# Mutating an antibody against a Coat F domain-containing protein

The target is a Coat F domain-containing protein from Sulfobacillus, or possibly one domain of it.

Target sequence: MGGPDEFERLVWRYQLALDRFNQADSDHFDQVNQELSQTLDALNQYIIQCKRQLGFPVHSTTHPQVARVS

Starting antibody Fv, numbered sequentially along each chain: VH: EVQLVESGGGLVKPGGSLRLSCAASGFTFSSAYMHWVRQTPEKRLEWVATIDNNGGNTYFPDSVKGRFTISRDNAKNSLYLQMNSLRAEDTAVYYCAREDVSSSPSATDALDVWGQGTTVTVSS VL: DIVMTQTPLSLSVTPGQPASISCKSSQRLEYSKGAAYLNWYLQKPGQSPQLLIYYIKFRDSGVPDRFSGSGSGTDFTLKISRVEAEDVGVYYCMQENHSPLTFGGGTKVEIK

The two are predicted to dock like this:
Amino acid sequence: MGGPDEFERLVWRYQLALDRFNQADSDHFDQVNQELSQTLDALNQYIIQCKRQLGFPVHSTTHPQVARVS
Amino acid sequence: EVQLVESGGGLVKPGGSLRLSCAASGFTFSSAYMHWVRQTPEKRLEWVATIDNNGGNTYFPDSVKGRFTISRDNAKNSLYLQMNSLRAEDTAVYYCAREDVSSSPSATDALDVWGQGTTVTVSS
Amino acid sequence: DIVMTQTPLSLSVTPGQPASISCKSSQRLEYSKGAAYLNWYLQKPGQSPQLLIYYIKFRDSGVPDRFSGSGSGTDFTLKISRVEAEDVGVYYCMQENHSPLTFGGGTKVEIK
């Protein structure tokens, strides 16, 4: 498990990519959209990994709403 | 191990041309943005060029725009810098550098791997 | 272009003592909730630059925890809590918030 510093890092990365996305002109939209998508995927994968590493058994203490942050 | 190795540096007269190469290994080259950064004799670091992971977008500072071209061959894990109309102020050590912008948890969005550099000297 | 100004230009440090390096940008580095693409590099004698810190304060893998970064807006700081012989070299800040990407002029750290 990556710990609290790793989660904060991934959130910062996402926020920075979101800022670039919101400021992009039309010439760079595809690039910044791809970058934002990568940061969301990274954050989602971290969340999924944390659920698995905490040893949650099958019975649903992990809710899909966290995955939709991606 | 992640490795970048530059080559192609040398002595060239003003107005001449040189092509630099960077061979990459130990990571998925096609997932990384690649950069050229040069270090002047005064030890200043100057960004020179960026190319995105598929080669669709390239970026240059005004000092080299129109004279330098960056390209990549993802099948060969290779990055290139074509330098034309060289000037004395282009004299520097040229580094290639990786920026991992992937969804990997280890991605830093920074120039996290640098080669050892190749020296370009532009002199009459 | 964003000019990155580092101070001091050089410092000479007794081993085991702290060091602090300032980096100031000519424009506010744009970010949400304190984040910016502000990085620190160390170039040891005879080597290429190596990444130390990214996003102002996060250490790259393998970087000792005696290195820390902080700052916001236009003012950024790299601190070394206890300087060791292996920390000798030139430190550079760099911004990736705005094109063109720009580096600070460097701060040489020596052991006295």

Nothing here is measured in a lab: every structure and every effect is a computer prediction.

## 1. Light-chain A35

Does A to W at light-chain position 35, in CDR-L1, leave predicted affinity intact? The starting design, our first incumbent, has no reliable placement on the target, so the alanine's contacts are unknown.

No, predicted affinity drops. Tryptophan adds considerable bulk, but the variant's placement is also uncertain, so no contact explains the loss.

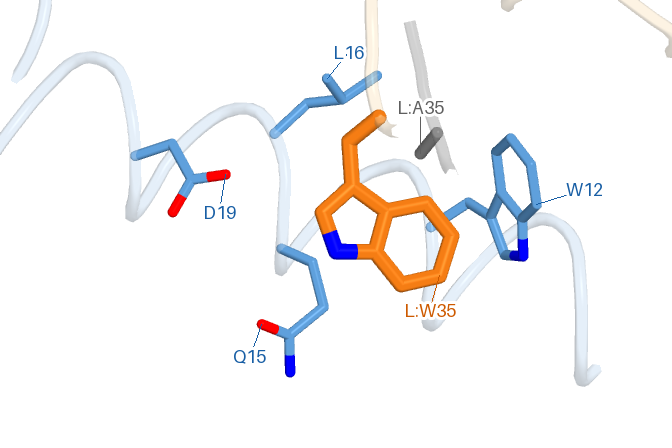
A to W at light-chain position 35 with target W12, Q15, L16 and D19; the old side chain is gray, the new one orange and the target residues blue. These views use one predicted model apiece and draw its polar contacts as dashes; the text follows the consensus of the predictions, so the two can differ.

## 2. Light-chain E30

What does E to Q at light-chain position 30, another CDR-L1 site with unknown partners, do to predicted affinity?

It leaves it about unchanged, and the incumbent stays. The glutamine makes no consistent target contact, which may be why removing the charge matters little.

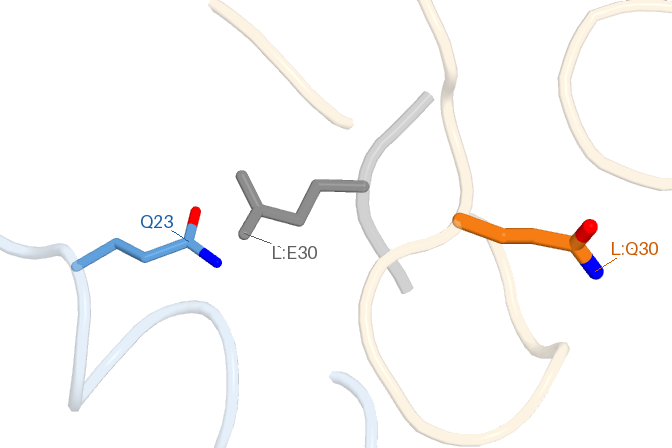
E to Q at light-chain position 30, with target Q23.

## 3. Light-chain A35 and Y37

True or false: A to W at light-chain position 35 plus Y to V at position 37, both in the unplaced CDR-L1, would outperform the incumbent?

False, the pair is predicted to underperform. There are no dependable contacts to interpret, and since tryptophan loses alone, valine's share is unclear.

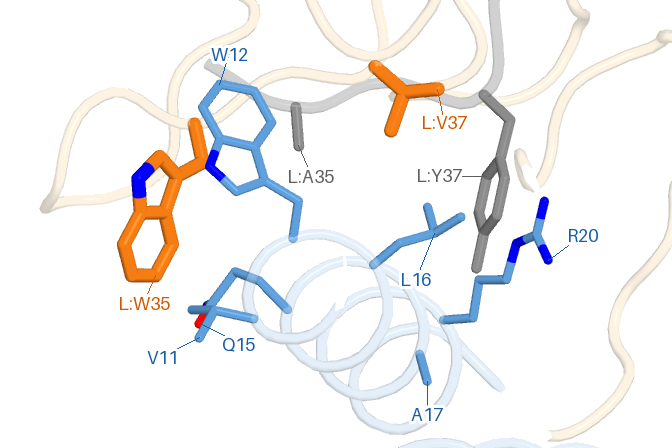
Light-chain A to W at position 35 and Y to V at position 37, with target W12, L16 and R20.

## 4. Heavy-chain S104 and light-chain Y55

Is modelled binding gained or reduced with S to T at heavy-chain position 104 (CDR-H3) and Y to E at light-chain position 55 (CDR-L2)? Neither original residue has known contacts.

It is reduced. One mutation adds a methyl group and the other trades a ring for an acid, but the uncertain structure cannot separate their effects.

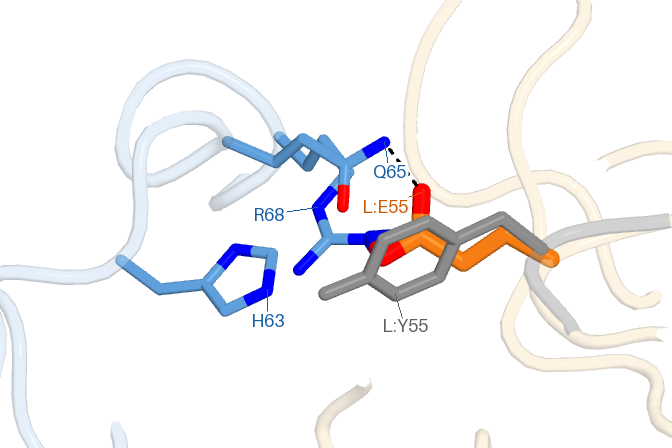
Y to E at light-chain position 55, with the old binder laid onto the new pose and target H63, Q65 and R68.

## 5. Heavy-chain V101

Does V to Q at heavy-chain position 101, in CDR-H3 and without identifiable partners, preserve predicted affinity?

Yes, it is about intact. The longer, polar side chain leaves the placement unresolved, and the incumbent keeps its valine.

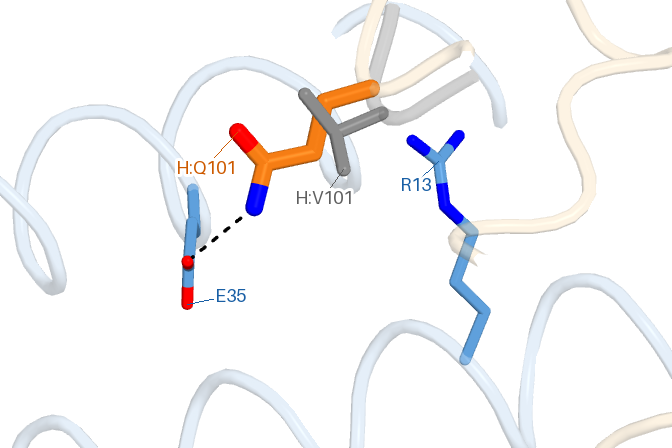
V to Q at heavy-chain position 101, with target R13 and E35.

## 6. Heavy-chain S103

What does S to Q at heavy-chain position 103 do to computed affinity? This CDR-H3 serine's contacts are likewise undetermined.

It lowers it. Glutamine stays polar while reaching farther, but the structure is too uncertain to show why that hurts.

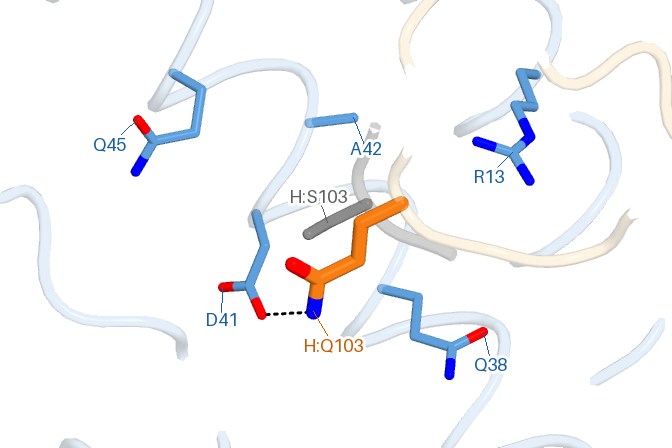
S to Q at heavy-chain position 103, with target Q38, D41, A42 and Q45.

## 7. Heavy-chain S103 again

True or false: S to W at the same heavy-chain position 103 would beat the incumbent?

False, it is predicted to fall short, again without a trustworthy placement. Two chemically different, larger residues both lose, suggesting that space is limited.

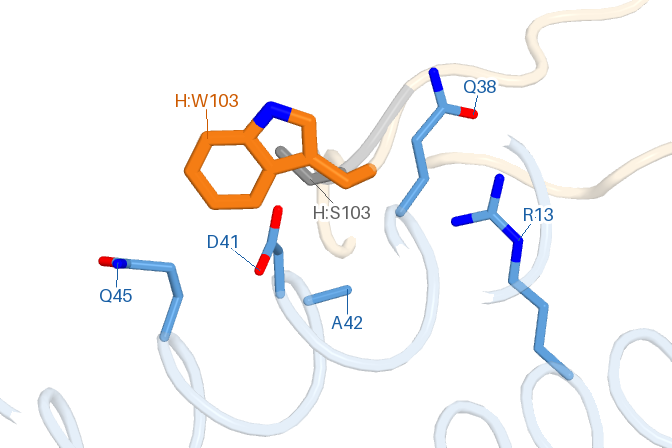
S to W at heavy-chain position 103, with target Q38, D41, A42 and Q45.

## 8. Light-chain Y55

Is predicted binding gained or reduced with Y to L at light-chain position 55, where the tyrosine's partners are unresolved?

It is reduced. Leucine is hydrophobic but lacks the ring and hydroxyl. Either might matter, though no reliable contacts say which.

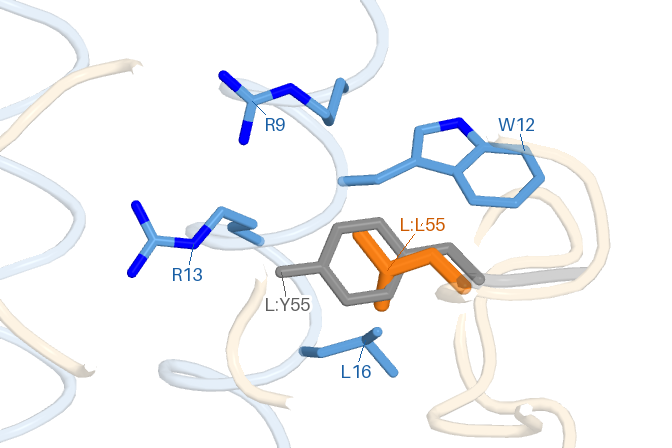
Y to L at light-chain position 55, with target R9, W12, R13 and L16.

## 9. Heavy-chain D52

Does D to N at heavy-chain position 52 leave predicted affinity intact? This CDR-H2 aspartate has no assignable contacts.

No, predicted affinity actually increases, and this variant becomes the incumbent. The antibody now has a credible placement, with the asparagine hydrogen-bonding to target Q31. Asparagine keeps aspartate's size without its charge, which plausibly suits a target region containing the acidic D27 and E35.

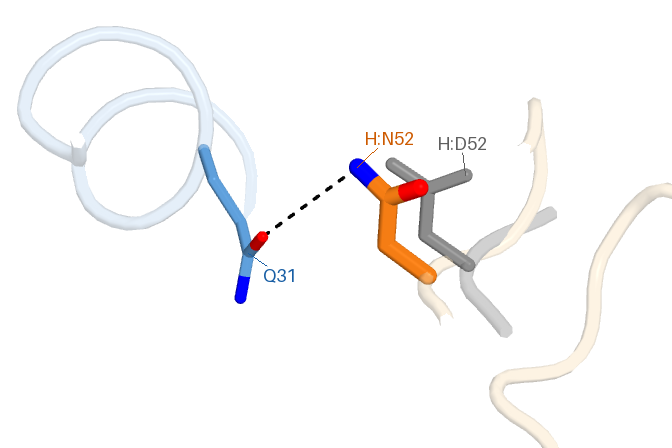
D to N at heavy-chain position 52, with target Q31.

## 10. Light-chain F58

What does F to D at light-chain position 58 do to modelled affinity? This CDR-L2 phenylalanine rests against target E8, R9 and W12.

It lowers it, and the placement becomes uncertain. Aspartate probably gives up the ring's broad packing while bringing negative charge near target E8.

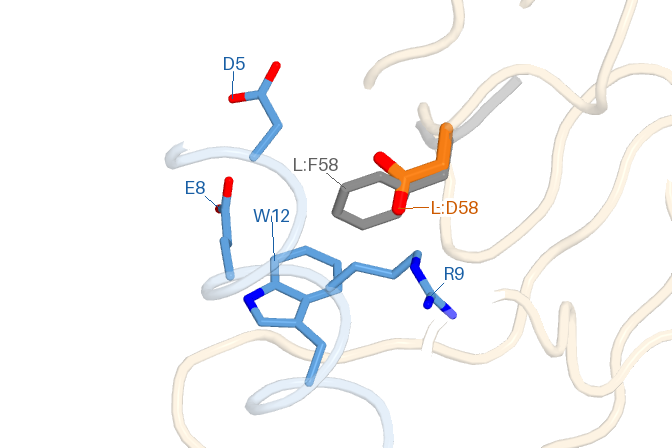
F to D at light-chain position 58, with the variant laid onto the earlier pose and target E8, R9 and W12.

## 11. Light-chain Y37

True or false: Y to W at light-chain position 37, where tyrosine lies against target L16 and R20, would outperform the incumbent?

False, it is predicted to do far worse. The antibody loses its reliable placement. Being aromatic is apparently not enough, and the larger double ring may not fit.

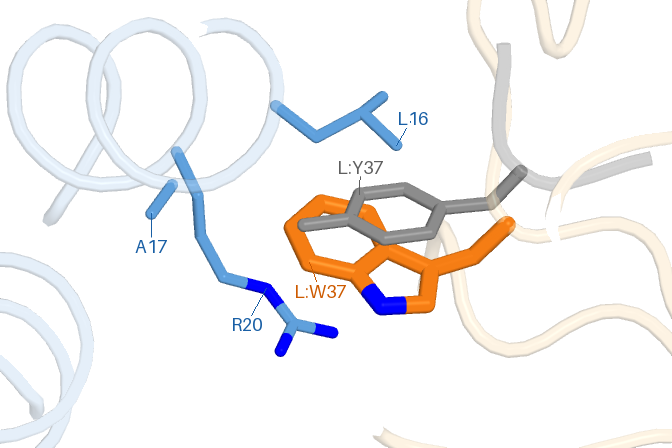
Y to W at light-chain position 37, with target L16, A17 and R20.

## 12. Light-chain Y31

Is computed binding gained or reduced with Y to R at light-chain position 31? This CDR-L1 tyrosine touches target L16, D19 and Q23.

Neither; it is about unchanged, so the incumbent stays. Arginine leans on target D19 and hydrogen-bonds to Q23, perhaps offsetting the lost contact with L16.

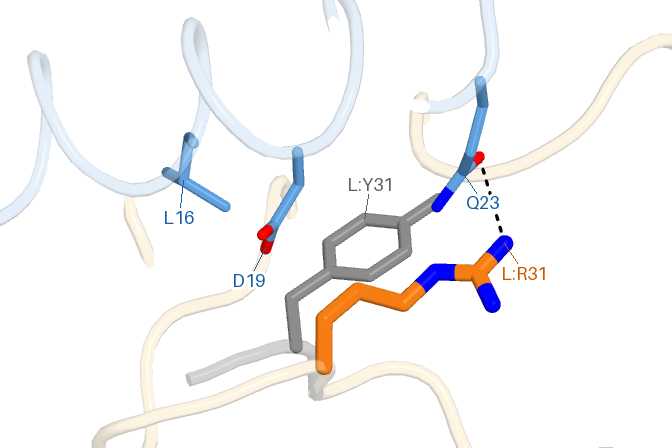
Y to R at light-chain position 31, with target L16, D19 and Q23.

## 13. Heavy-chain Y33

Does Y to N at heavy-chain position 33 leave predicted affinity intact? This CDR-H1 tyrosine presses against target E35 and hydrogen-bonds to it.

No, predicted affinity rises, giving a new incumbent. Asparagine keeps the hydrogen bond without the packing. Elsewhere, heavy-chain N52 and V101 settle against target Q31 and E35 respectively, and heavy-chain S103 gains a hydrogen bond to target Q45. The shorter side chain may let neighboring loops approach more closely.

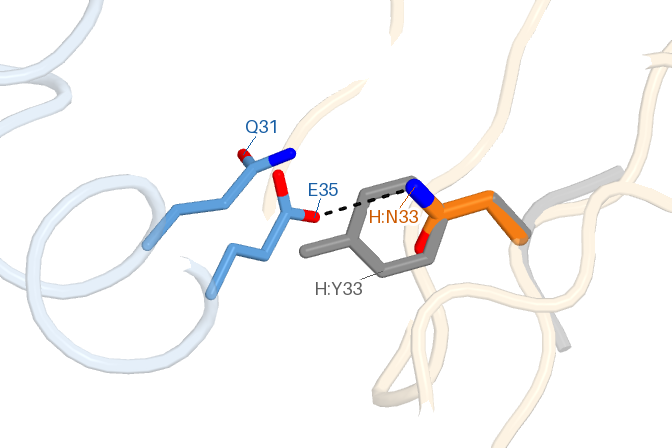
Y to N at heavy-chain position 33, with target Q31 and E35.

## 14. Light-chain A35 again

What does A to T at light-chain position 35 do to expected affinity? In the incumbent, the alanine nestles against target W12 and L16.

It lowers it. Threonine touches the same two residues, so the contacts do not explain the loss. Its branch near the backbone may fit awkwardly.

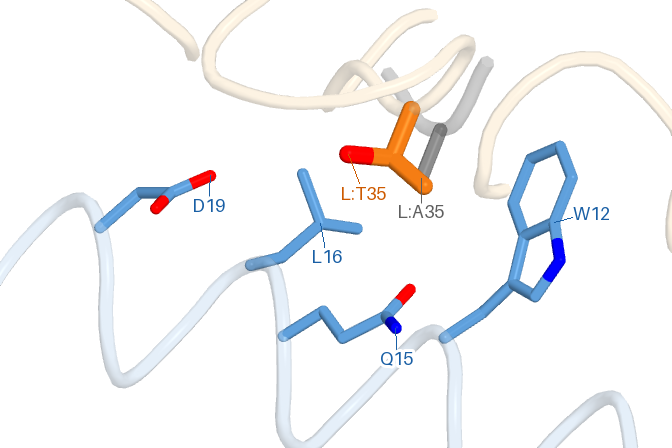
A to T at light-chain position 35, with target W12, Q15, L16 and D19.

## 15. Light-chain Y31 and K33

True or false: Y to N at light-chain position 31 plus K to R at position 33 would beat the incumbent? In CDR-L1, the tyrosine contacts target L16, D19 and Q23, while the lysine only grazes target W12 and Q15.

True, the pair is predicted to outperform it and becomes the incumbent. Asparagine hydrogen-bonds to target D19 as light-chain S32 loses its bond there, and arginine lies against target Q15. Heavy-chain N57 also gains a hydrogen bond to the backbone of target D27 and contact with H28. A better polar fit may be responsible, but neither mutation can be credited alone.

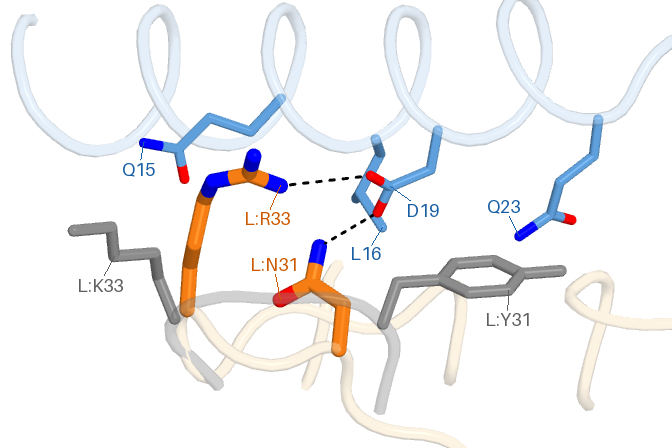
Light-chain Y to N at position 31 and K to R at position 33, with target Q15, L16, D19 and Q23.

## 16. Light-chain A35 revisited

Is predicted binding gained or reduced with A to Q at light-chain position 35, where alanine still touches target W12 and L16?

Neither; the two roughly tie, and alanine stays. Glutamine keeps both contacts and hydrogen-bonds to target Q15. New hydrogen bonds also join heavy-chain Y59 to target H28 and light-chain R33 to the target Q15 backbone, while light-chain Y55 loses contact with target R9. Flexible glutamine may fit where threonine and tryptophan struggle, yet extra hydrogen bonds bring no clear benefit.

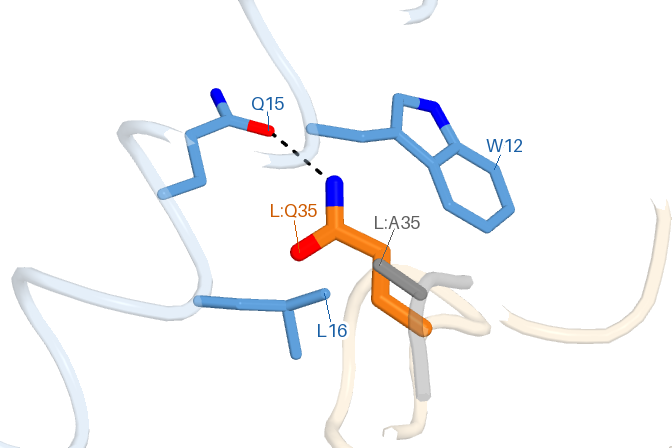
A to Q at light-chain position 35, with target W12, Q15 and L16.

## 17. Heavy-chain N52 and light-chain Y37

Do N to Y at heavy-chain position 52 and Y to E at light-chain position 37 leave predicted affinity intact? The original asparagine touches target Q31, and the original tyrosine target L16 and R20.

No, predicted affinity drops sharply. The new tyrosine meets target H28 and Q31, and glutamate touches target L16 and forms a salt bridge with R20. However, heavy-chain N57 and light-chain Y55 lose their packing against target H28 and R9 respectively, and heavy-chain Y59 loses its hydrogen bond to target Q31. Either mutation could be disturbing the wider fit.

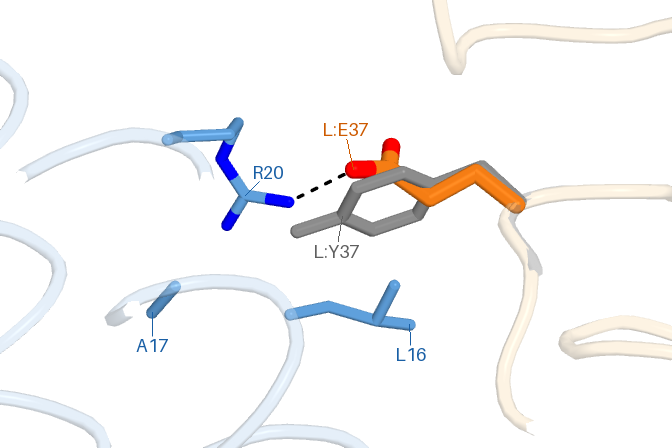
Y to E at light-chain position 37, with target L16, A17 and R20.

## 18. Heavy-chain D109 and light-chain Y37

What do D to G at heavy-chain position 109 and Y to T at light-chain position 37 do to modelled affinity? The CDR-H3 aspartate sits against target R13 in a salt bridge, while the tyrosine covers target L16 and R20.

They lower it. Glycine makes no stable contact, and threonine reaches only target L16. CDR-H3 gains contacts with target Q45, loses one with A42 and swaps one backbone hydrogen bond to R13 for another, while light-chain Y55 leaves target R9. Losing side-chain contacts with the target's arginines is a likely cause, though the mutations' shares are unknown.

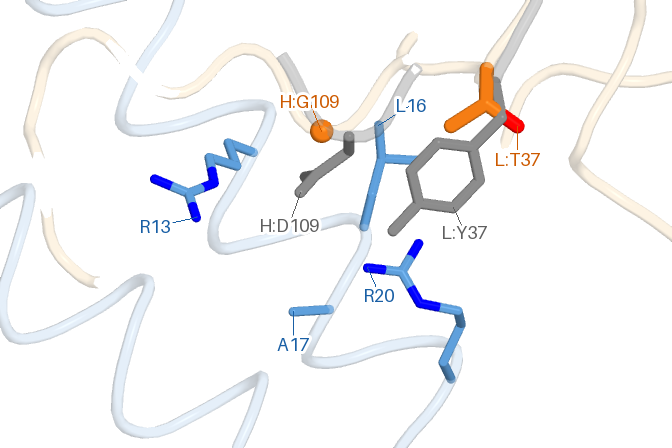
Y to T at light-chain position 37 and D to G at heavy-chain position 109, with target R13, L16 and R20.

## What this target wants

The best design overall: VH: EVQLVESGGGLVKPGGSLRLSCAASGFTFSSANMHWVRQTPEKRLEWVATINNNGGNTYFPDSVKGRFTISRDNAKNSLYLQMNSLRAEDTAVYYCAREDVSSSPSATDALDVWGQGTTVTVSS VL: DIVMTQTPLSLSVTPGQPASISCKSSQRLENSRGAAYLNWYLQKPGQSPQLLIYYIKFRDSGVPDRFSGSGSGTDFTLKISRVEAEDVGVYYCMQENHSPLTFGGGTKVEIK

It carries heavy-chain D to N at position 52 and Y to N at position 33, plus light-chain Y to N at position 31 and K to R at position 33. It is predicted to bind far better than the start, with moderate confidence in its interface.

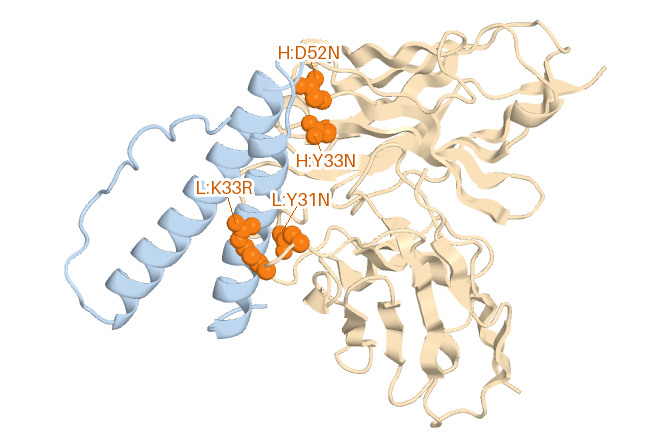
The final complex, with the target pale blue, the binder pale orange and the mutated side chains as orange spheres.

The predictions favor compact, neutral polar side chains at heavy-chain positions 33 and 52, facing target E35 and Q31. They also favor light-chain N31 and R33 as a pair, beside target D19 and Q15.

Along the target's helix from E8 to R20, they favor keeping the light-chain aromatics Y37, Y55 and F58. In the modelled interface, CDR-H3 holds target R9 and R13 through backbone hydrogen bonds, and heavy-chain D109 supplies an acid for R13, although its contribution is never isolated.

Small residues look safest at heavy-chain position 103 and light-chain position 35, with glutamine tolerated at the latter. The predictions discourage tryptophan at either site or at light-chain position 37, threonine at light-chain position 35, and trading those three aromatic rings for acids.